Engineer: The site on this globin domain-containing protein from Adineta mixes greasy helical side chains with acids, bases and exposed loop backbone. How does a minibinder cover the nonpolar parts while satisfying the polar ones?

The target sequence: MGCSDSKSADALQPASDELDNMKARLTQRLLNRDATKTHSKNAFAAVLNKYPDAKKVFRVPETTSADTQLVDTKEVKAASDKILSHYMDLAKTADSNLDDAIQKKAEELKKQGVKAEHVKCYGEALAQNAVKDTDNKLTAEEEKAWKNSVNNITAKLTAAMNKLP

The starting binder, 89 residues long: GLERLIRRIRREIKIAIRLYRQGKFLKAIEKLEDIKDLVHERISKIKDEIDELENKDKKKIKKLKREIKRLRRILKILFAMRKMAWKRP

This is the structural model for those sequences.
């Protein structure tokens, strides 16, 4: 017999839809952490390292080093924050509106000159919990939720960008 | 100061414990995430302050590093509470 306050929480828990909504909000909160800005900066550095055209596309100085110490310029922070904001906007978007939101973001990125390969590289690096931040640890379940959310957005966004004329 | 923030954190942890005892596990986690954000914001500000000092005041830098250590102990507590609450049905 479980404690009614803890084990029989089914009587006190919200409906299944409300529980799913709360999990989604918590996953979106994981994406909106200050540590995520650091993950975004590191993911963007990976794009700069792999794709020589990325500096021009994202309007960062051609002298910008992808070295972690030098990647911390105002221009790099602005570019990485902007890419992250696209992910955050999509993470906040209701399922019924998501296809339209994905399409709009894909069009914005392609108009900017961003390629699907840049987004794929960024998203794969962002999904990897590579930053060993002892101050902001995630549980295994939270890490999975993080990776699933980022990978889903990346897959949909790159697919949409690849379909544009 | 730091002591004012720690008093606020203690109050918020009591709220998270109340939510947990009521079986509102996801709301307890949401509260714990709020508290974690306050702690990280302060750590970030302290790190910026240390960087601005550029080793010019080693006594103050040592004091600031001790403040970060106190905040990190709070993060360990929050992590343990969140881990427990996240796994509940």
């Amino acid at each position: 017999m479980g404690c009614s306050d803890s084990k029989s929480a089914d009587a006190l828990q919200p409906a299944s839809d409300e529980l799913d909504n709360m999990k989604a909000r918590l996953t979106q909160r994981l994406l909106n952490r200050d540590a995520t800005k650091t993950h975004s900066k590191n993911a963007f550095a990976a794009v700069l390292n792999k794709y020589p055209d990325a500096k021009k596309v994202f309007r960062v100085p051609e002298t910008t080093s992808a070295d972690t110490q030098l990647v911390d310029t105002k221009e790099v922070k602005a570019a990485s924050d902007k890419i992250l904001s696209h992910y955050m906007d999509l993470a906040k978007t209701a399922d019924s509106n998501l296809d339209d939101a994905i399409q709009k973001k894909a069009e914005e990125l392609k108009k900017q000159g961003v390629k699907a390969e840049h987004v794929k590289c960024y998203g794969e690096a962002l999904a990897q919990n590579a930053v060993k931040d002892t101050d902001n640890k995630l549980t295994a379940e939270e890490e999975k939720a993080w990776k699933n959310s980022v990978n889903n957005i990346t897959a949909k966004l790159t697919a949409a960008m690849n379909k544009l004329p | 100061g730091l002591e004012r923030l720690i008093r606020r954190i203690r109050r918020e942890i009591k709220i998270a414990i109340r939510l947990y005892r009521q079986g509102k596990f996801l709301k307890a986690i949401e509260k714990l995430e709020d508290i974690k954000d306050l702690v990280h914001e302060r750590i970030s500000k302290i790190k910026d302050e240390i960087d601005e000092l550029e080793n010019k005041d080693k006594k103050k830098i040592k004091k600031l590093k001790r403040e970060i250590k106190r905040l990190r102990r709070i993060l360990k507590i929050l992590f343990a509470m969140r881990k427990m609450a996240w796994k509940r049905p």

Analyst: Every structure and binding outcome here is a computed prediction, with nothing measured. The binder's second helix initially meets the target's Leu19, Met22, Leu26 and Arg29. Its third helix lies along the target's stretch from Asp135 to Glu142.

Engineer: What happens with F79N in the binder?

Analyst: Phe79 rests against the target's Lys137, Leu138 and Thr139. Predicted binding is weaker with the edit, and no reliable binding arrangement emerges. The starting design may depend on the ring's broad contact with that loop.

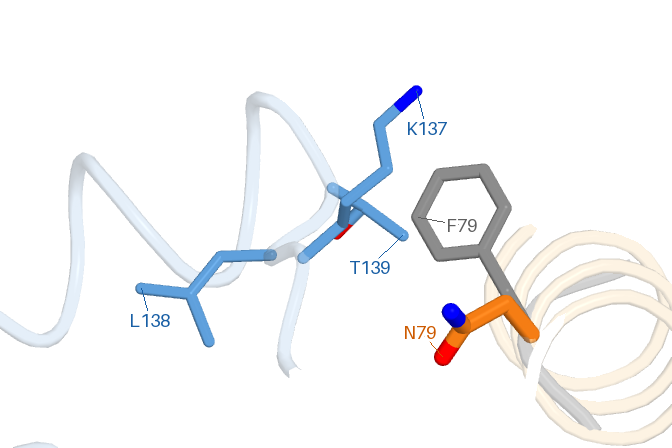
F79N beside the target's Lys137, Leu138 and Thr139, overlaid on the earlier pose, with the old side chain gray, the new one orange and target residues blue. Here and below, any dashes link polar atoms that lie close in one sampled model; a bond that most other predictions lack is treated as absent in the text.

Engineer: Back on the starting design, what about I43Y with R82L?

Analyst: Ile43 has no lasting target contact. Arg82 hydrogen-bonds to the backbone of the target's Lys137 and forms a salt bridge with its Glu142. The pair makes predicted binding much weaker, leaving the complex uncertain. Leucine cannot make polar contacts, which may matter, but the tyrosine could also be responsible.

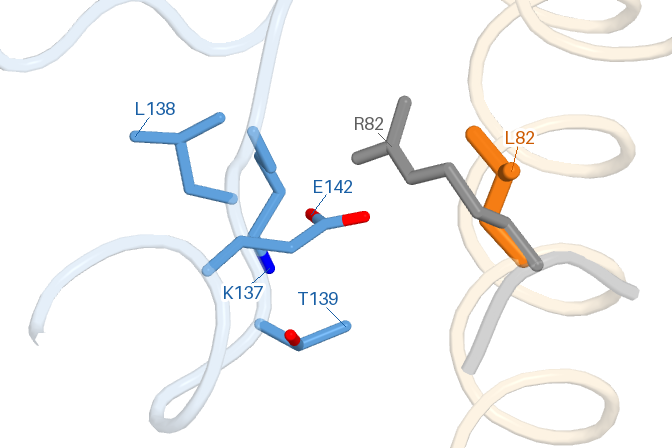
R82L overlaid on the earlier pose, near the target's Lys137, Thr139 and Glu142.

Engineer: And F25Q with E33R?

Analyst: Phe25 makes no regular contact, while Glu33 lies against the target's Arg29 and near the like charge of its Glu142. Predicted binding comes out weaker, with no dependable placement. The new arginine might repel the target's Arg29, or losing the phenylalanine might unsettle the binder itself.

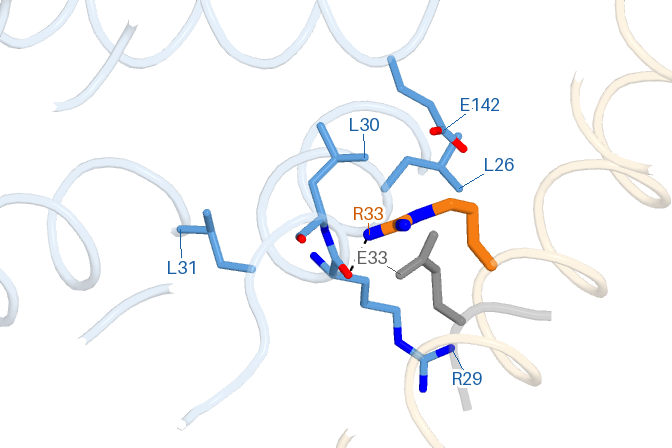
E33R with the target's Leu26, Arg29 and Glu142.

Engineer: How do R72D and R88N fare together?

Analyst: Arg72 forms a salt bridge with the target's Asp135, and Arg88 has no consistent partner. Here predicted binding is far weaker, and the binder's position is unresolved. Turning an attraction into an acid facing an acid is the likely cause, though that edit is not isolated.

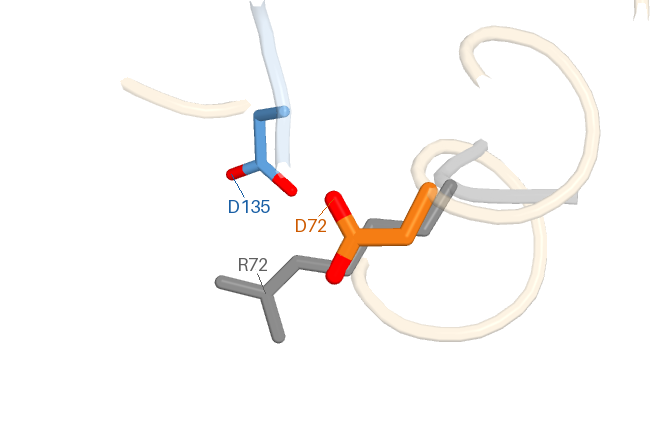
R72D overlaid on the earlier pose, beside the target's Asp135.

Engineer: What does E41K do?

Analyst: Glu41 has no sustained contact with the target. The edit gives stronger predicted binding, so this becomes the best design so far. Lys41 finds no partner either. Elsewhere, the binder's Trp86 gains a hydrogen bond to the target's Glu142, and the binder's Glu33 stops packing against the target's Arg29. The effect seems indirect, and the contacts do not clearly explain it.

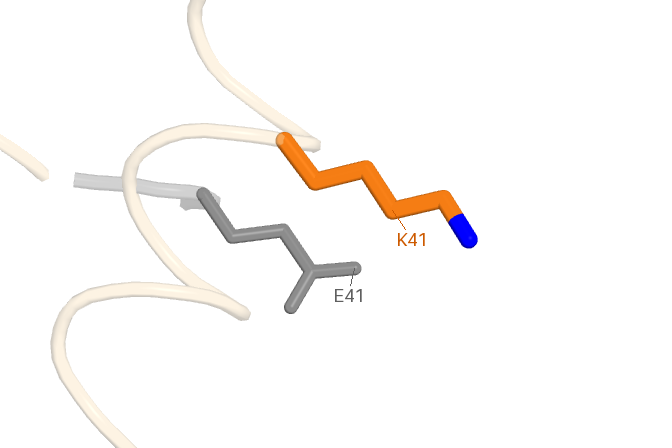
E41K, with no target residue near enough to be drawn.

Engineer: Keeping Lys41, what about F79N with R82E?

Analyst: Phe79 covers the target's loop from Lys137 to Thr139, and Arg82 links the target's Lys137 backbone and Glu142. Predicted binding turns much weaker, without a trustworthy complex. Changing neighboring loop contacts at once may leave too little holding this design in place.

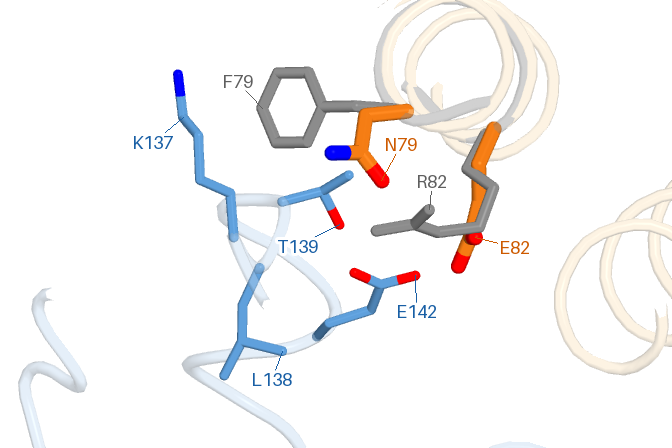
F79N and R82E overlaid on the earlier pose, with the target's Lys137, Leu138, Thr139 and Glu142.

Engineer: And R82N with W86H?

Analyst: Arg82 has those same partners. Trp86 lies against the target's Thr139, Glu141 and Glu142, hydrogen-bonding to the last. The result is far weaker predicted binding and no settled arrangement. Both replacements are smaller and may fall short of the target, but their effects cannot be separated.

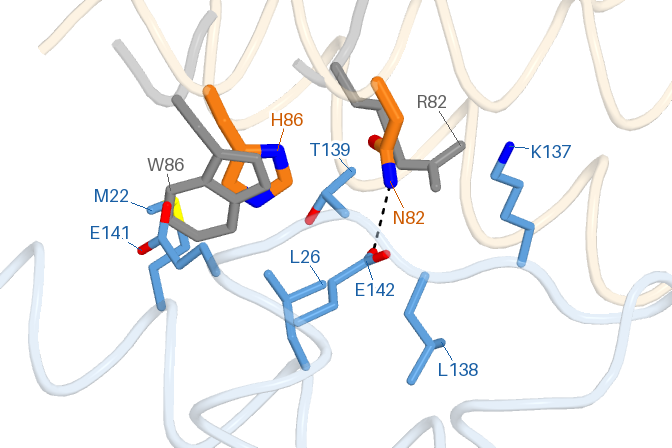
R82N and W86H near the target's Met22, Lys137, Thr139, Glu141 and Glu142.

Engineer: What comes of E33L with R82E?

Analyst: Glu33 now touches the target's Leu26, hydrogen-bonds through its backbone to the target's Arg29, and sits near the target's Glu142. Arg82 still pairs with that glutamate and the Lys137 backbone. Predicted binding is much stronger, and both edits join the best design so far.

Leu33 keeps the backbone bond and nestles against the target's Leu26 and Arg29. Glu82 hydrogen-bonds to the target's Thr139, despite lying near Glu142. The binder's Lys36 takes over the salt bridge to Glu142, while its Trp86 leaves that residue and meets the target's Met22. Leucine plausibly suits this greasy patch and removes a repulsion, but the credit belongs to the pair.

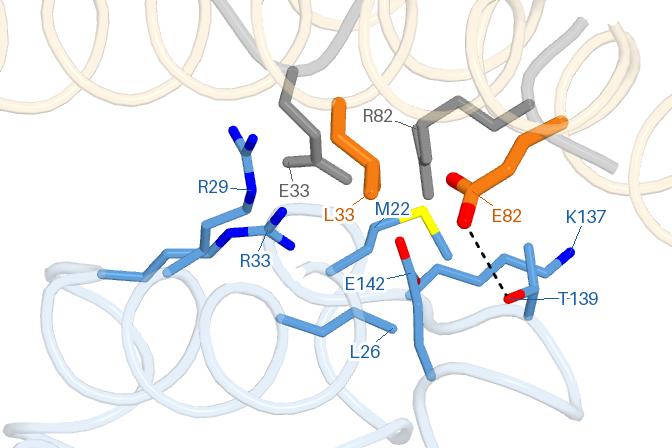
E33L and R82E among the target's Met22, Leu26, Arg29, Thr139 and Glu142.

Engineer: From there, what about E82N with W86K?

Analyst: Glu82 hydrogen-bonds to the target's Thr139, and Trp86 contacts its Met22, Thr139 and Glu141. Much weaker binding is predicted, with the binder's placement in doubt. Asparagine may be too short for that bond, and lysine lacks the ring's broad surface. Either could account for it.

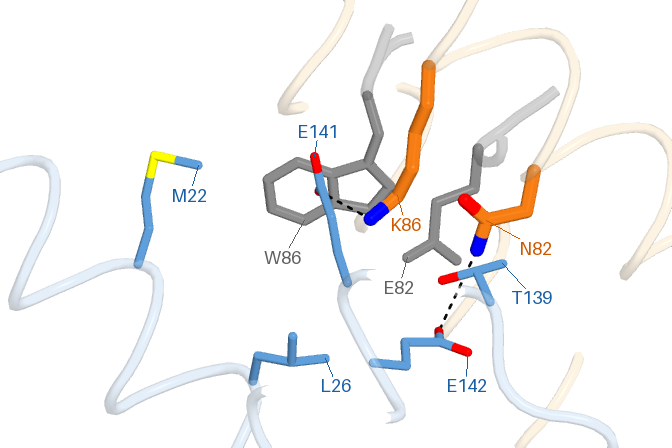
E82N and W86K with the target's Met22, Thr139, Glu141 and Glu142.

Engineer: How about L33Q and K47H?

Analyst: Leu33 sits against the target's Leu26 and Arg29, while Lys47 forms a salt bridge with its Asp135. Predicted binding ends up far weaker, and no convincing complex forms. Glutamine puts a polar group on a greasy patch and histidine is mostly uncharged, so both could contribute.

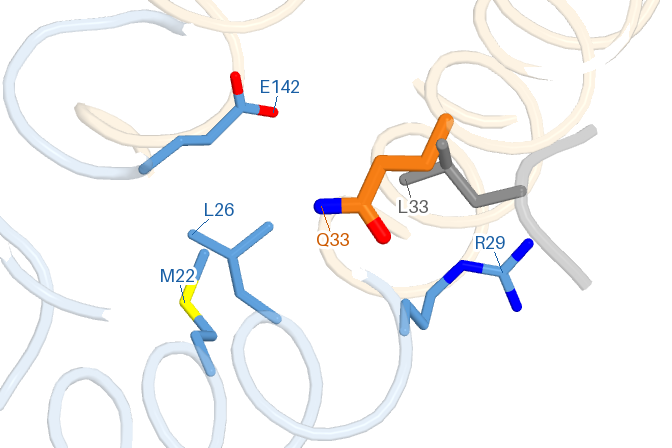
L33Q near the target's Met22, Leu26 and Arg29.

Engineer: What does F79N do on the best design so far?

Analyst: Phe79 still spans the target's Lys137, Leu138 and Thr139. This time predicted binding is about the same, and the edit is not kept. Asn79 touches only Thr139. The binder's Ser44 meets the target's Asp34, while the binder's Leu26 loses the target's Met22. The rearranged interface apparently depends less on the ring than the starting one does.

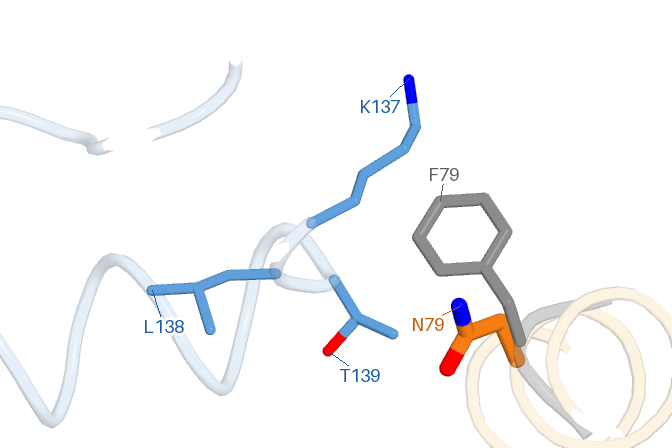
F79N beside the target's Lys137, Leu138 and Thr139.

Engineer: And K36D with H40Q?

Analyst: Lys36 pairs with the target's Glu142, though close to the positive charge of its Arg33. His40 hydrogen-bonds to that arginine and to the target's Asp135 backbone. Together the edits yield much weaker predicted binding, with no reliable fit. Aspartate probably repels Glu142, and glutamine may not reproduce the histidine's bonds.

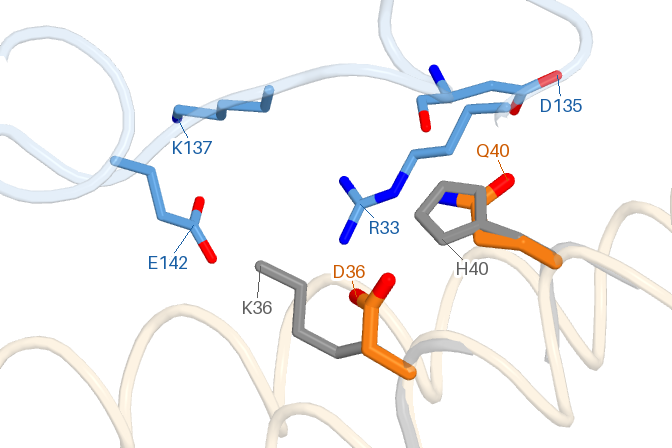
K36D and H40Q overlaid on the earlier pose, with the target's Arg33, Asp135 and Glu142.

Engineer: What about W86R alone?

Analyst: Trp86 rests on the target's Met22, Thr139 and Glu141. Predicted binding is far weaker with arginine, and the complex becomes uncertain. Nearby target acids evidently do not make a positive charge sufficient. The position seems to need a large, mostly nonpolar ring, which also fits the histidine and lysine variants.

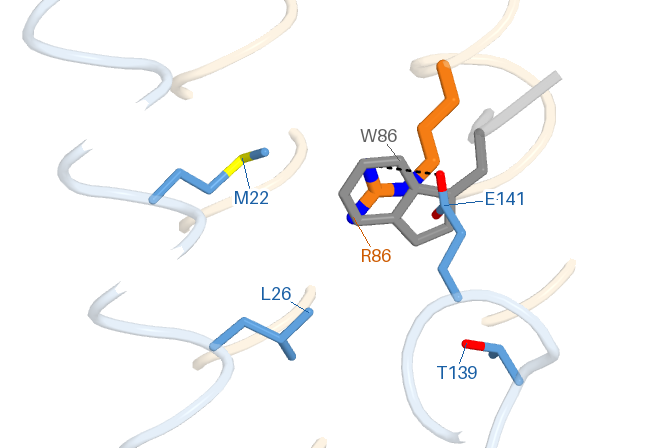
W86R near the target's Met22, Leu26, Thr139 and Glu141.

Engineer: How do K83E and P89V fare?

Analyst: Lys83 only grazes the target's Thr139, and Pro89, at the binder's end, has no stable contact. Predicted binding is stronger, making this the best design so far. Glu83 settles against Thr139 and hydrogen-bonds to the backbone of the target's Ala140, while Val89 brushes its Leu19. A carboxylate can accept a bond from a backbone amide, as lysine's side chain cannot. That may explain the gain, although valine could share in it.

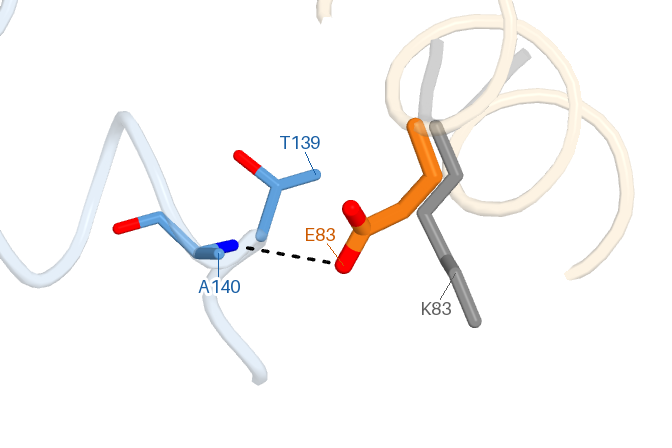
K83E beside the target's Thr139 and Ala140.

Engineer: With those edits in place, what does F79N do?

Analyst: Phe79 again lies over the target's Lys137, Leu138 and Thr139. Predicted binding is essentially unchanged, so phenylalanine stays. Asn79 retains only Thr139, and the binder's Val89 sits more firmly on the target's Leu19. The binder's Glu82 and Glu83 may hold this stretch well enough without the ring.

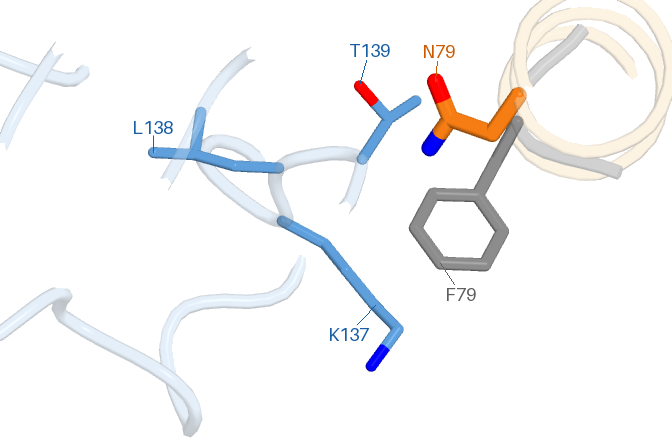
F79N with the target's Lys137, Leu138 and Thr139.

Engineer: And K36L?

Analyst: Lys36 forms its salt bridge with the target's Glu142, near the target's Arg33. The edit leaves predicted binding much weaker. Leu36 hardly reaches Glu142, and the hydrogen bonds from the binder's Glu82 and Glu83 to the target's Thr139 and Ala140 disappear. The lysine probably positions this stretch and offsets the clustered acids, outweighing any repulsion from Arg33.

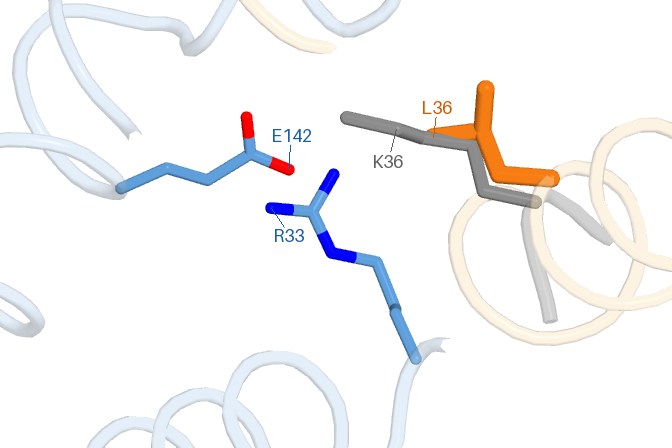
K36L with the target's Arg33 and Glu142.

Engineer: What about K27H with D34Q?

Analyst: Lys27 lightly touches the target's Glu18, and the binder's Asp34 forms a salt bridge with the target's Arg29. There is little change in predicted binding, and neither edit is kept. His27 and Gln34 only skim those partners, and the binder's Lys47 loses its bridge to the target's Asp135. The binder's Glu30 now pairs with Arg29, which may compensate.

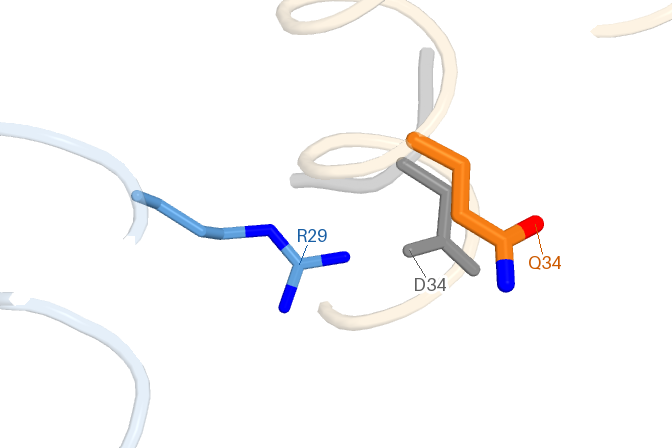
D34Q beside the target's Arg29.

Engineer: Which design is best overall?

Analyst: It carries E33L, E41K, R82E, K83E and P89V. Its predicted binding is much stronger than the starting design's, and its interface is modeled with confidence.

Its sequence: GLERLIRRIRREIKIAIRLYRQGKFLKAIEKLLDIKDLVHKRISKIKDEIDELENKDKKKIKKLKREIKRLRRILKILFAMEEMAWKRV

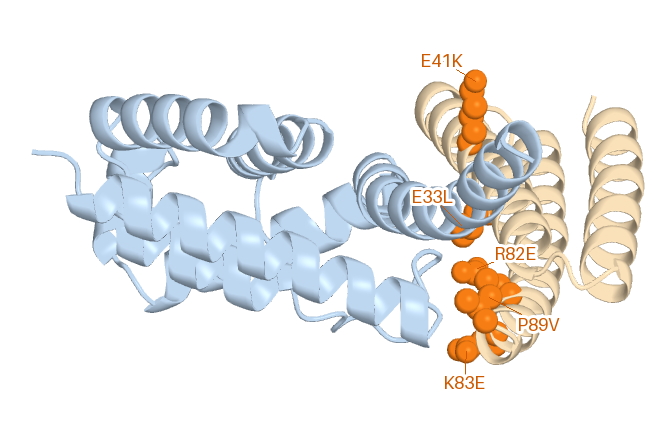
The whole final complex, with the target pale blue, the binder pale orange and side chains that differ from the start as orange spheres.

Engineer: So what does this target want from a binder?

Analyst: The predictions favor nonpolar cover for the target's Leu19, Met22 and Leu26, supplied by the binder's Leu26, Ile29, Leu33 and Trp86. They also favor a positive side chain at binder position 36, facing the target's Glu142. Trp86 and Lys36 have the clearest support, since replacing either alone greatly weakens predicted binding.

The favored design places glutamates at 82 and 83 to hydrogen-bond with the target's Thr139 and Ala140 backbone, though each arrives with another edit. Its Lys47 and Arg72 face the target's Asp135, its His40 bonds to the target's Arg33, and its acids at 30, 34 and 37 meet the target's Arg25 and Arg29. Lys41 helps without a lasting contact, while Phe79 matters less once the interface rearranges.

The predictions argue against a basic side chain at 86 or leucine at 36. Less certainly, because the evidence comes from paired edits, they disfavor acids at 36 or 72, polar side chains at 33, and asparagine or leucine at 82.